Client: The target is a type II toxin-antitoxin system HigB family toxin from Acinetobacter.

Target sequence: MRLIGQGKLLTLKMVNSEIQSWLCSWVAEVKHAKWKSAEQVLEQYPLSAKEVSKGVFEFHIRDHTFSILLNINFTQSIAIIAEIKVRDHD

Starting minibinder sequence: SMVMHNIGFARLLIKELQDFLAASGKDHPSVKRHLREAMREFERVKNARIEAAEKARLLGQISVALADIVDEFDAQ

Predicted starting complex, target first:
Amino acid sequence: MRLIGQGKLLTLKMVNSEIQSWLCSWVAEVKHAKWKSAEQVLEQYPLSAKEVSKGVFEFHIRDHTFSILLNINFTQSIAIIAEIKVRDHD
Amino acid sequence: SMVMHNIGFARLLIKELQDFLAASGKDHPSVKRHLREAMREFERVKNARIEAAEKARLLGQISVALADIVDEFDAQ
Repeated sequence: MRLIGQGKLLTLKMVNSEIQSWLCSWVAEVKHAKWKSAEQVLEQYPLSAKEVSKGVFEFHIRDHTFSILLNINFTQSIAIIAEIKVRDHD
Repeated sequence: SMVMHNIGFARLLIKELQDFLAASGKDHPSVKRHLREAMREFERVKNARIEAAEKARLLGQISVALADIVDEFDAQ
């Protein structure tokens, strides 16, 4: 898919090497993905993704320090990083 | 509906481009011009009295044009 908003990930990539590695892999996977439906997203990420509204997916990393909101237009194959949510603000 | 989804998606792309331009320390006259043209087309299509399937398709094309403008911004 065409991925928009990667710049929002810059702060998170600086947190630690595990998060950086996960984000780099996740970005590559989204860019190469040919998802045609929400079901295909959830099949690829059964533990880390949920659909929070139509075409909007929340991705949690296993340590739950943050989540990513990804808005997808399946017809046009465009994905937008809409928001980064941080569990701990301190 | 597909029309309403495609309106919301195009609005999100427009907002992202406006935020990118606002955060940039550089002048982006070509990006600003292309964004203004895409926003005009978005308003035209949104208000058009055409069939829902055709409106959804044209709104989808506007989202592709907006994504191309993001690529132009990223190249600068």

All structures and binding outcomes here are computational predictions, and none has been measured.

What happens with p.Ser63Ile+p.Val64Thr in the binder's third helix?

Consultant: This mutant is predicted to bind far more tightly and becomes the working design. Ser63 only grazed the target's Ile78, whereas Ile63 rests against the target's loop residue Gln76. Thr64 keeps valine's branched shape but adds a hydroxyl, turning a packing contact with Gln76 into a hydrogen bond. The binder's His5 also gains a hydrogen bond to the backbone of target Ile72. Holding Gln76 in two ways plausibly helps, though neither mutation can be credited alone.

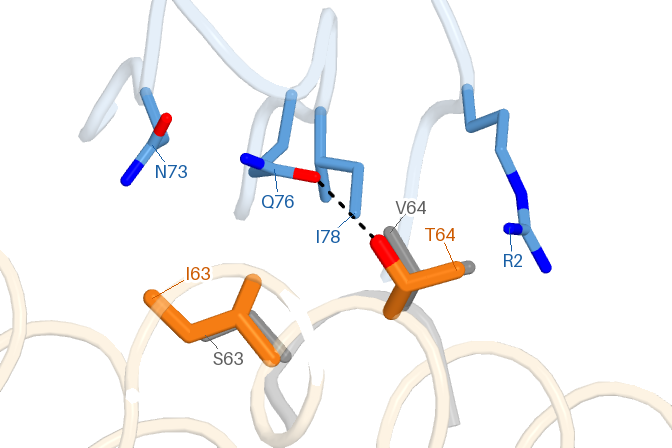
Positions 63 and 64 with p.Ser63Ile+p.Val64Thr near target Arg2, Asn73, Gln76 and Ile78, with old side chains gray, new ones orange and target residues blue. Throughout, dashed lines are the polar contacts of just the one model drawn; only those that persist from model to model count as bonds in the text.

Client: And p.His5Leu, in the first helix?

Consultant: It is expected to enhance affinity and is carried forward. The binder gives up histidine's hydrogen bond to target Ile72, and leucine lies against target Lys54 instead. Lysine has a long hydrocarbon stem beneath its charge, which may make a better partner than an exposed hydrogen bond that competes with water.

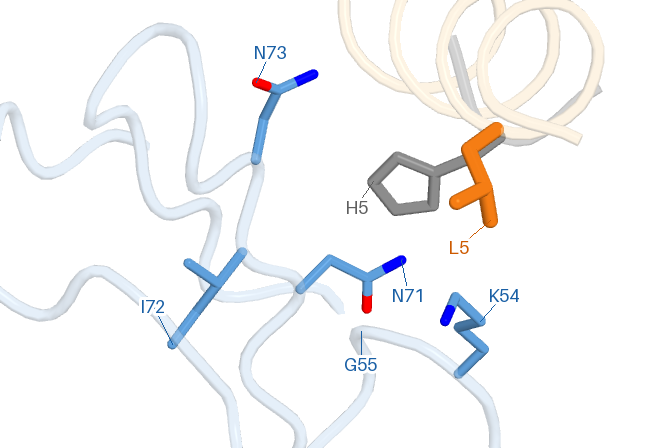
The p.His5Leu mutation beside target Lys54, Gly55, Asn71, Ile72 and Asn73.

Client: How does p.Phe9Asn+p.Glu16Leu+p.Ala67Ser fare?

Consultant: That is a large predicted loss, so the working design stays. Phe9 covered the target's Asn71, Ile72, Asn73, Ile78 and Ile80, while the smaller Asn9 only hydrogen-bonds to Asn73 and touches Ile80. Leu16 replaces a salt bridge to target Lys8 with packing, and Ser67 meets target Ile4 instead of making a backbone hydrogen bond to target Arg2. The contacts of binder Leu5 and Thr64 also go, though Phe20 and Gly60 pick up new ones. Losing the broad aromatic contact is a likely cause, but the mutations are not separated.

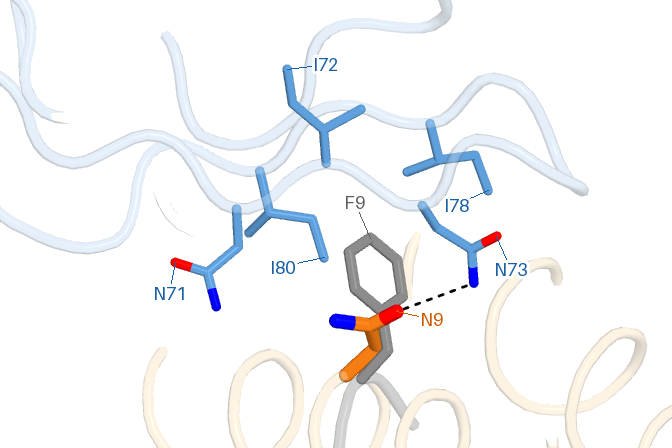
The p.Phe9Asn mutation with target Asn71, Ile72, Asn73, Ile78 and Ile80.

Client: What about p.Asp19Glu?

Consultant: The mutant is predicted to bind worse and is dropped. This first-helix position keeps its negative charge, and neither side chain steadily touches the target, so the contacts do not explain the result.

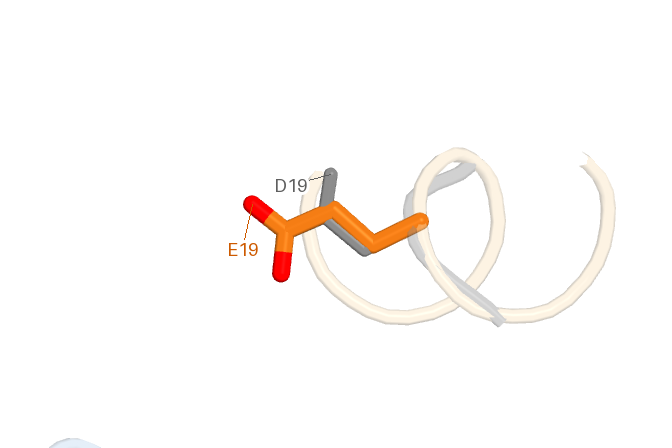
The p.Asp19Glu mutation, with no target residue close enough to be drawn.

Client: What comes of p.Gly8Ala+p.Glu16Tyr+p.Phe20Glu, all in the first helix?

Consultant: A predicted gain, and this becomes the working design. Glu16 made a salt bridge with target Lys8, whereas Tyr16 spreads across the target's Ile4, Gly5, Lys8 and Ile80. Glu20 gives up the contact Phe20 had with Ile4, and binder Leu13 loses touch with Ile80. Binder position 8 has no steady contact before or after, though alanine generally stabilizes a helix better than glycine. The ring's wider coverage is a reasonable explanation, but the gain belongs to the set.

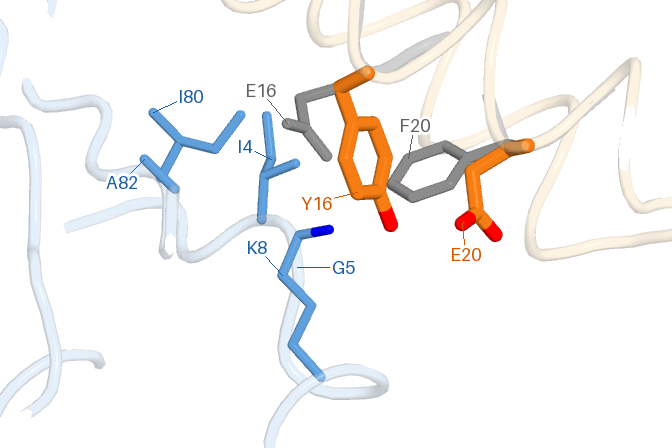
The p.Glu16Tyr and p.Phe20Glu mutations near target Ile4, Gly5, Lys8, Ile80 and Ala82.

Client: How about p.Leu13Gln+p.Val70Glu?

Consultant: The pair is expected to reduce affinity sharply and is not kept. Leu13 in the first helix and Val70 in the third both lay against target Ile4. The mutant cannot be placed reliably on the target, so its contacts are unknown. Presumably a polar amide and a charge are poor neighbors for isoleucine, since both must shed water to sit there.

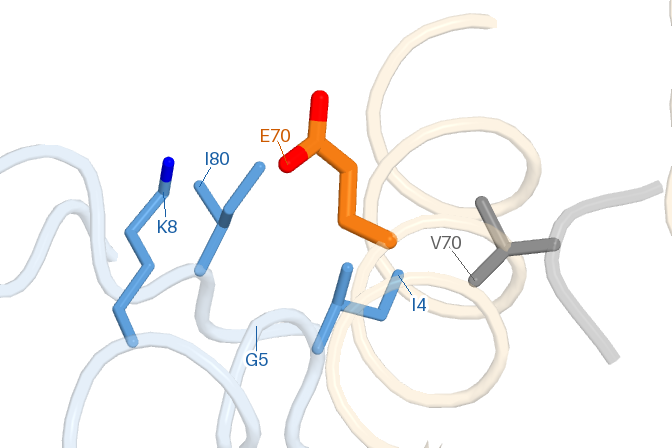
The p.Val70Glu mutation, laid onto the earlier design's pose, near target Ile4, Gly5, Lys8 and Ile80.

Client: And p.Leu13Met?

Consultant: Predicted affinity is about the same, so Leu13 stays. Leucine sat against target Ile4, while the more flexible methionine brushes the target's Ile4, Ile78 and Ile80. Binder Ala67 loses its backbone hydrogen bond to target Arg2. Staying nonpolar may be why this swap is tolerated.

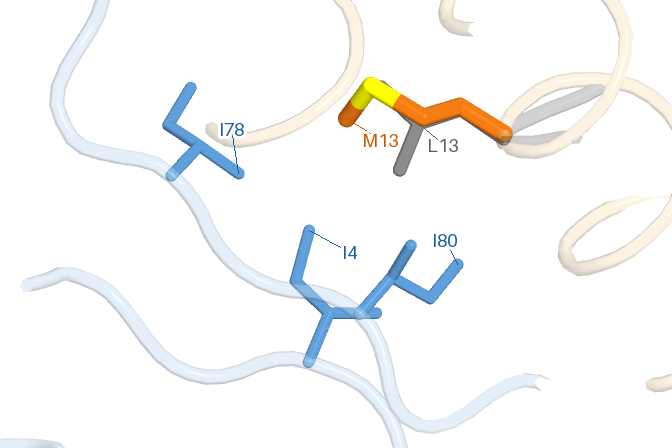
The p.Leu13Met mutation with target Ile4, Ile78 and Ile80.

Client: What does p.Phe9Tyr do?

Consultant: It is predicted to bind far more weakly and is set aside. Tyrosine retains all of phenylalanine's packing partners and adds hydrogen bonds to the backbone of target Asn71, Ile78 and Ile80, while binder Leu13 loses contact with target Ile4. The hydroxyl may crowd a snug site, or cost more to strip of water than its bonds repay. Extra hydrogen bonds in a model need not mean a better design.

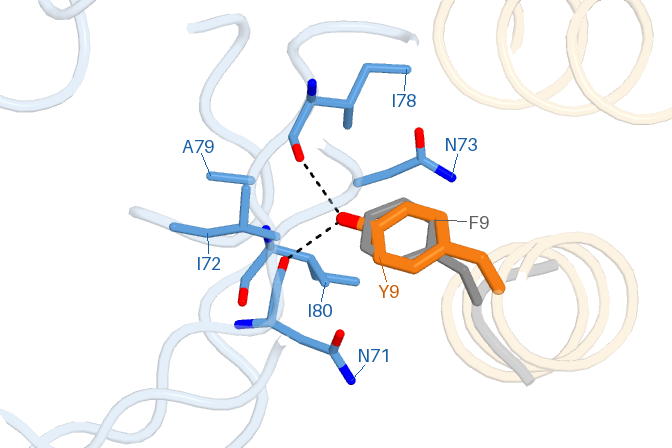
The p.Phe9Tyr mutation among target Asn71, Ile72, Asn73, Ile78, Ala79 and Ile80.

Client: What is the outlook for p.Gly60Gln+p.Asp71Glu in the third helix?

Consultant: These mutations are expected to hurt binding, and neither is kept. Gly60 only skimmed target Gln76, while Gln60 leans on both Thr75 and Gln76 in that loop. Glu71 preserves aspartate's salt bridge to target Arg2. The contacts show no clear reason for the loss, though longer side chains do give up more freedom when pinned in place.

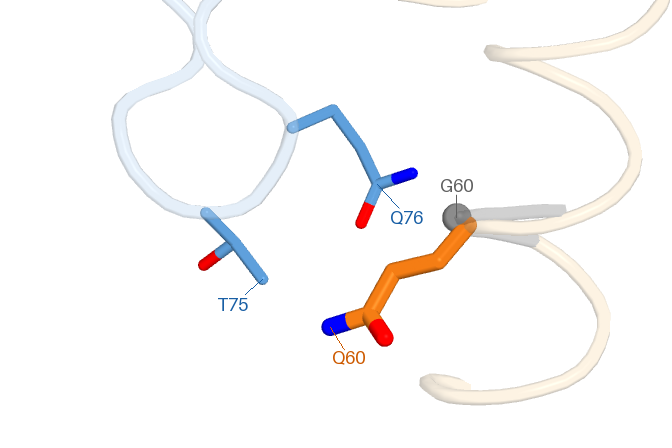
The p.Gly60Gln mutation beside target Thr75 and Gln76.

Client: And p.Ile63Phe+p.Ala67Ile+p.Asp71Phe, along the same helix?

Consultant: Binding is predicted to be much worse, leaving the working design as it is. Ile63 rested on target Gln76, Ala67 made a backbone hydrogen bond to target Arg2, and Asp71 paired with that arginine's charge. No dependable bound arrangement emerges for the mutant. Enlarging all three side chains may overfill this face, and phenylalanine cannot form the salt bridge, but the blame cannot be assigned.

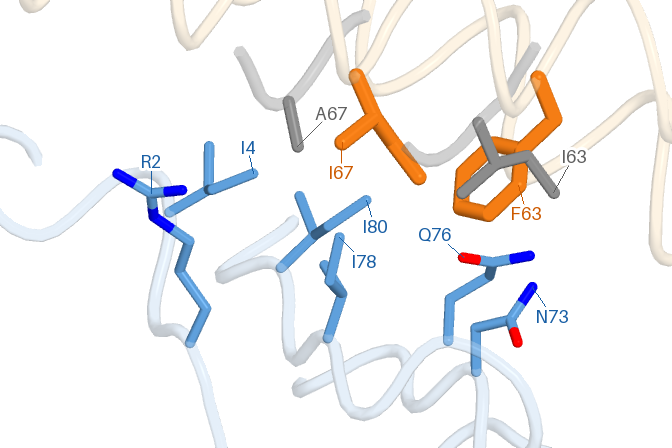
The p.Ile63Phe and p.Ala67Ile mutations near target Arg2, Ile4, Asn73, Gln76, Ile78 and Ile80.

Client: How does p.Tyr16Phe+p.Asp71Asn compare?

Consultant: No real change in affinity is expected, and it is not adopted. Phe16 still covers the target's Ile4, Gly5 and Ile80 but loses Lys8. Neutral Asn71 in the binder has only a faint contact with target Arg2 in place of the salt bridge, while binder Ala67 gains packing against that arginine. Unless the effects cancel, neither the tyrosine hydroxyl nor this salt bridge seems essential.

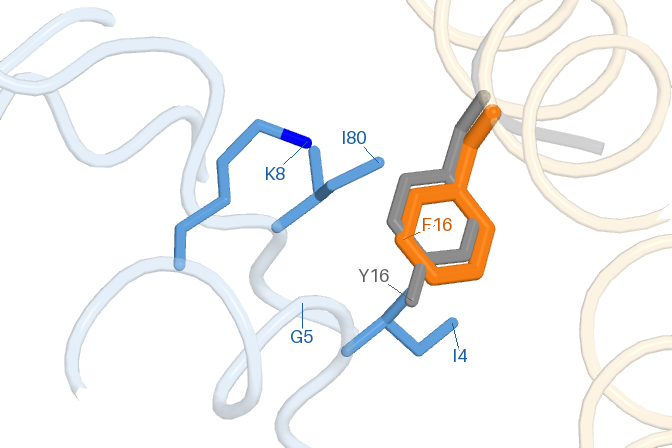
The p.Tyr16Phe mutation with target Ile4, Gly5, Lys8 and Ile80.

Client: What about p.Asn6Ile+p.Tyr16Met?

Consultant: This one is predicted to bind more weakly, so Asn6 and Tyr16 remain. Asn6, in the first helix, hydrogen-bonded to target Asn73, and Ile6 finds no steady partner. Of tyrosine's partners, Met16 keeps only target Ile80, which binder Leu13 also regains. Either the missing hydrogen bond or the loss of a broad, flat ring could be responsible.

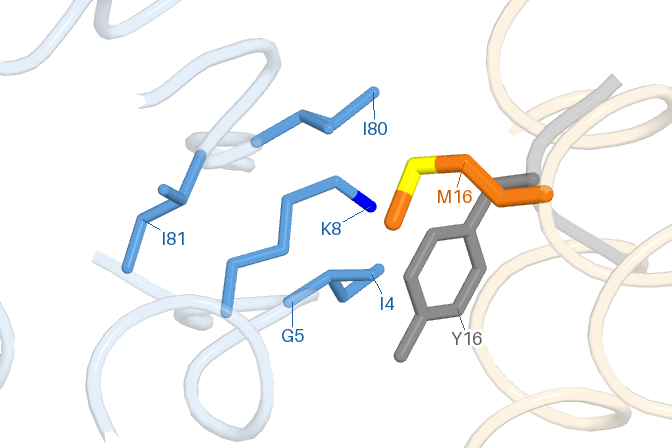
The p.Tyr16Met mutation near target Ile4, Gly5, Lys8, Ile80 and Ile81.

Client: And p.Met2Gln, at the start of the first helix?

Consultant: It is expected to make little difference and is not carried forward. Methionine lightly touched target Thr75, and glutamine lightly touches target Asn73 and Thr75. Such glancing contacts probably contribute little either way.

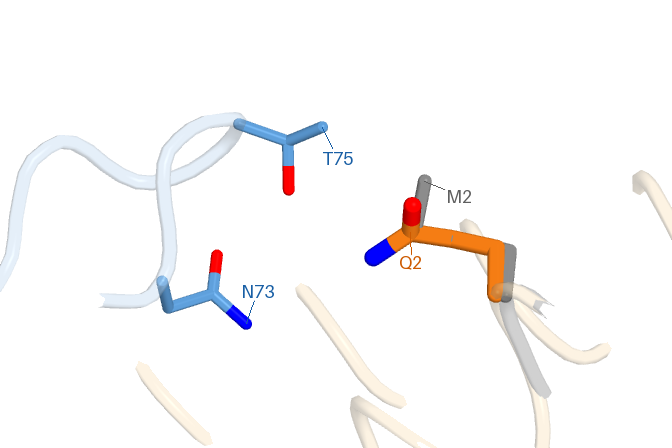
The p.Met2Gln mutation beside target Asn73 and Thr75.

Client: What happens with p.Ala67Lys?

Consultant: Predicted binding holds about level, so Ala67 stays. Lysine trades the backbone hydrogen bond to target Arg2 for packing against Arg2 and target Ile78. The salt bridge from binder Asp68 to Arg2 goes, and one from binder Asp74 appears. Binder Leu13 also loses target Ile4, and Tyr16 loses target Lys8. The gains and losses may balance, and the position appears to have room for a long, flexible side chain.

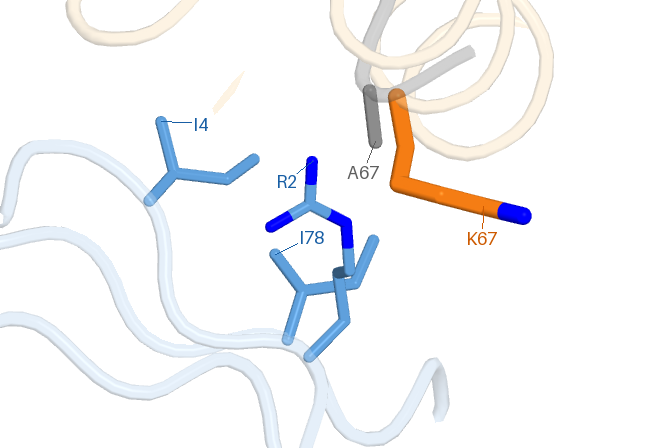
The p.Ala67Lys mutation with target Arg2, Ile4 and Ile78.

Client: How does p.Leu5Met+p.Phe9Tyr+p.Ala67Val do?

Consultant: It brings a large predicted loss and is discarded. Met5 has only a light hold on target Lys54, where leucine sat firmly. Tyr9 again keeps the ring's contacts and adds backbone hydrogen bonds, here to target Asn71 and Ile78. Val67 meets target Ile4 instead of bonding to target Arg2. Binder Asn6, Leu13 and Asp68 lose their contacts, while Gly60 gains a backbone hydrogen bond to target Gln76. Since p.Phe9Tyr alone gives a large predicted loss, it may be enough to explain this one.

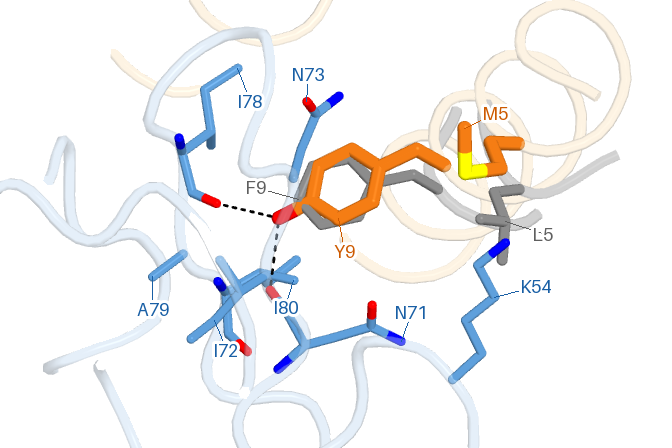
The p.Phe9Tyr and p.Leu5Met mutations near target Lys54, Asn71, Ile72, Asn73, Ile78, Ala79 and Ile80.

Client: And p.Met2Thr+p.Gly60Gln?

Consultant: Together they are expected to reduce affinity greatly, and neither is adopted. Thr2 loses methionine's slight contact with target Thr75. Where glycine only skimmed target Gln76, Gln60 presses against it and adds a backbone hydrogen bond, but binder Leu13 comes away from target Ile4. These changes do not readily explain so large a drop. Both mutants carrying Gln60 are predicted to bind worse, which makes it suspect, although it never appears alone.

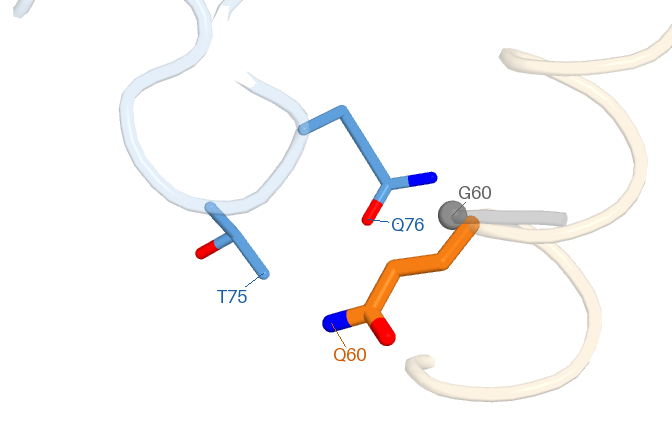
The p.Gly60Gln mutation with target Thr75 and Gln76.

Client: Which design is best overall?

Consultant: The one carrying p.His5Leu+p.Gly8Ala+p.Glu16Tyr+p.Phe20Glu+p.Ser63Ile+p.Val64Thr. It is predicted to bind far better than the starting design, and its interface is modelled with confidence.

Final sequence: SMVMLNIAFARLLIKYLQDELAASGKDHPSVKRHLREAMREFERVKNARIEAAEKARLLGQIITALADIVDEFDAQ

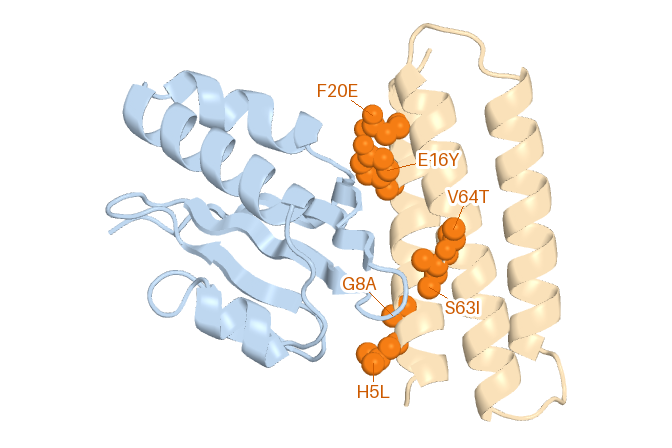
The whole final complex, with the target pale blue, the binder pale orange and the side chains that differ from the start as orange spheres.

Client: So what does this target want from a binder?

Consultant: The predictions favor nonpolar coverage of the target's strands, with polar contacts around it. In the binder's first helix, that means phenylalanine at 9 over target Asn71, Ile72, Asn73, Ile78 and Ile80, with Leu12 alongside on target Asn71. They also favor an aromatic ring at 16 over target Ile4, Gly5 and Ile80, leucine at 5 against target Lys54, and nonpolar side chains at 13 and 70 against target Ile4.

In the third helix, Ile63 with Thr64 is favored for packing and hydrogen bonding to target Gln76. The best design also keeps binder Asn6 bonded to target Asn73, and binder Ala67, Asp68 and Asp71 around target Arg2, although the contacts with that arginine seem able to rearrange.

The clearest thing the predictions disfavor is tyrosine at binder position 9, and they also go against glutamate at 19, for no evident reason. On the weaker evidence of combined mutations, they argue against asparagine at 9, polar residues at 13 and 70, methionine at 16, glutamine at 60, and bulky hydrophobic residues at 63, 67 and 71 together.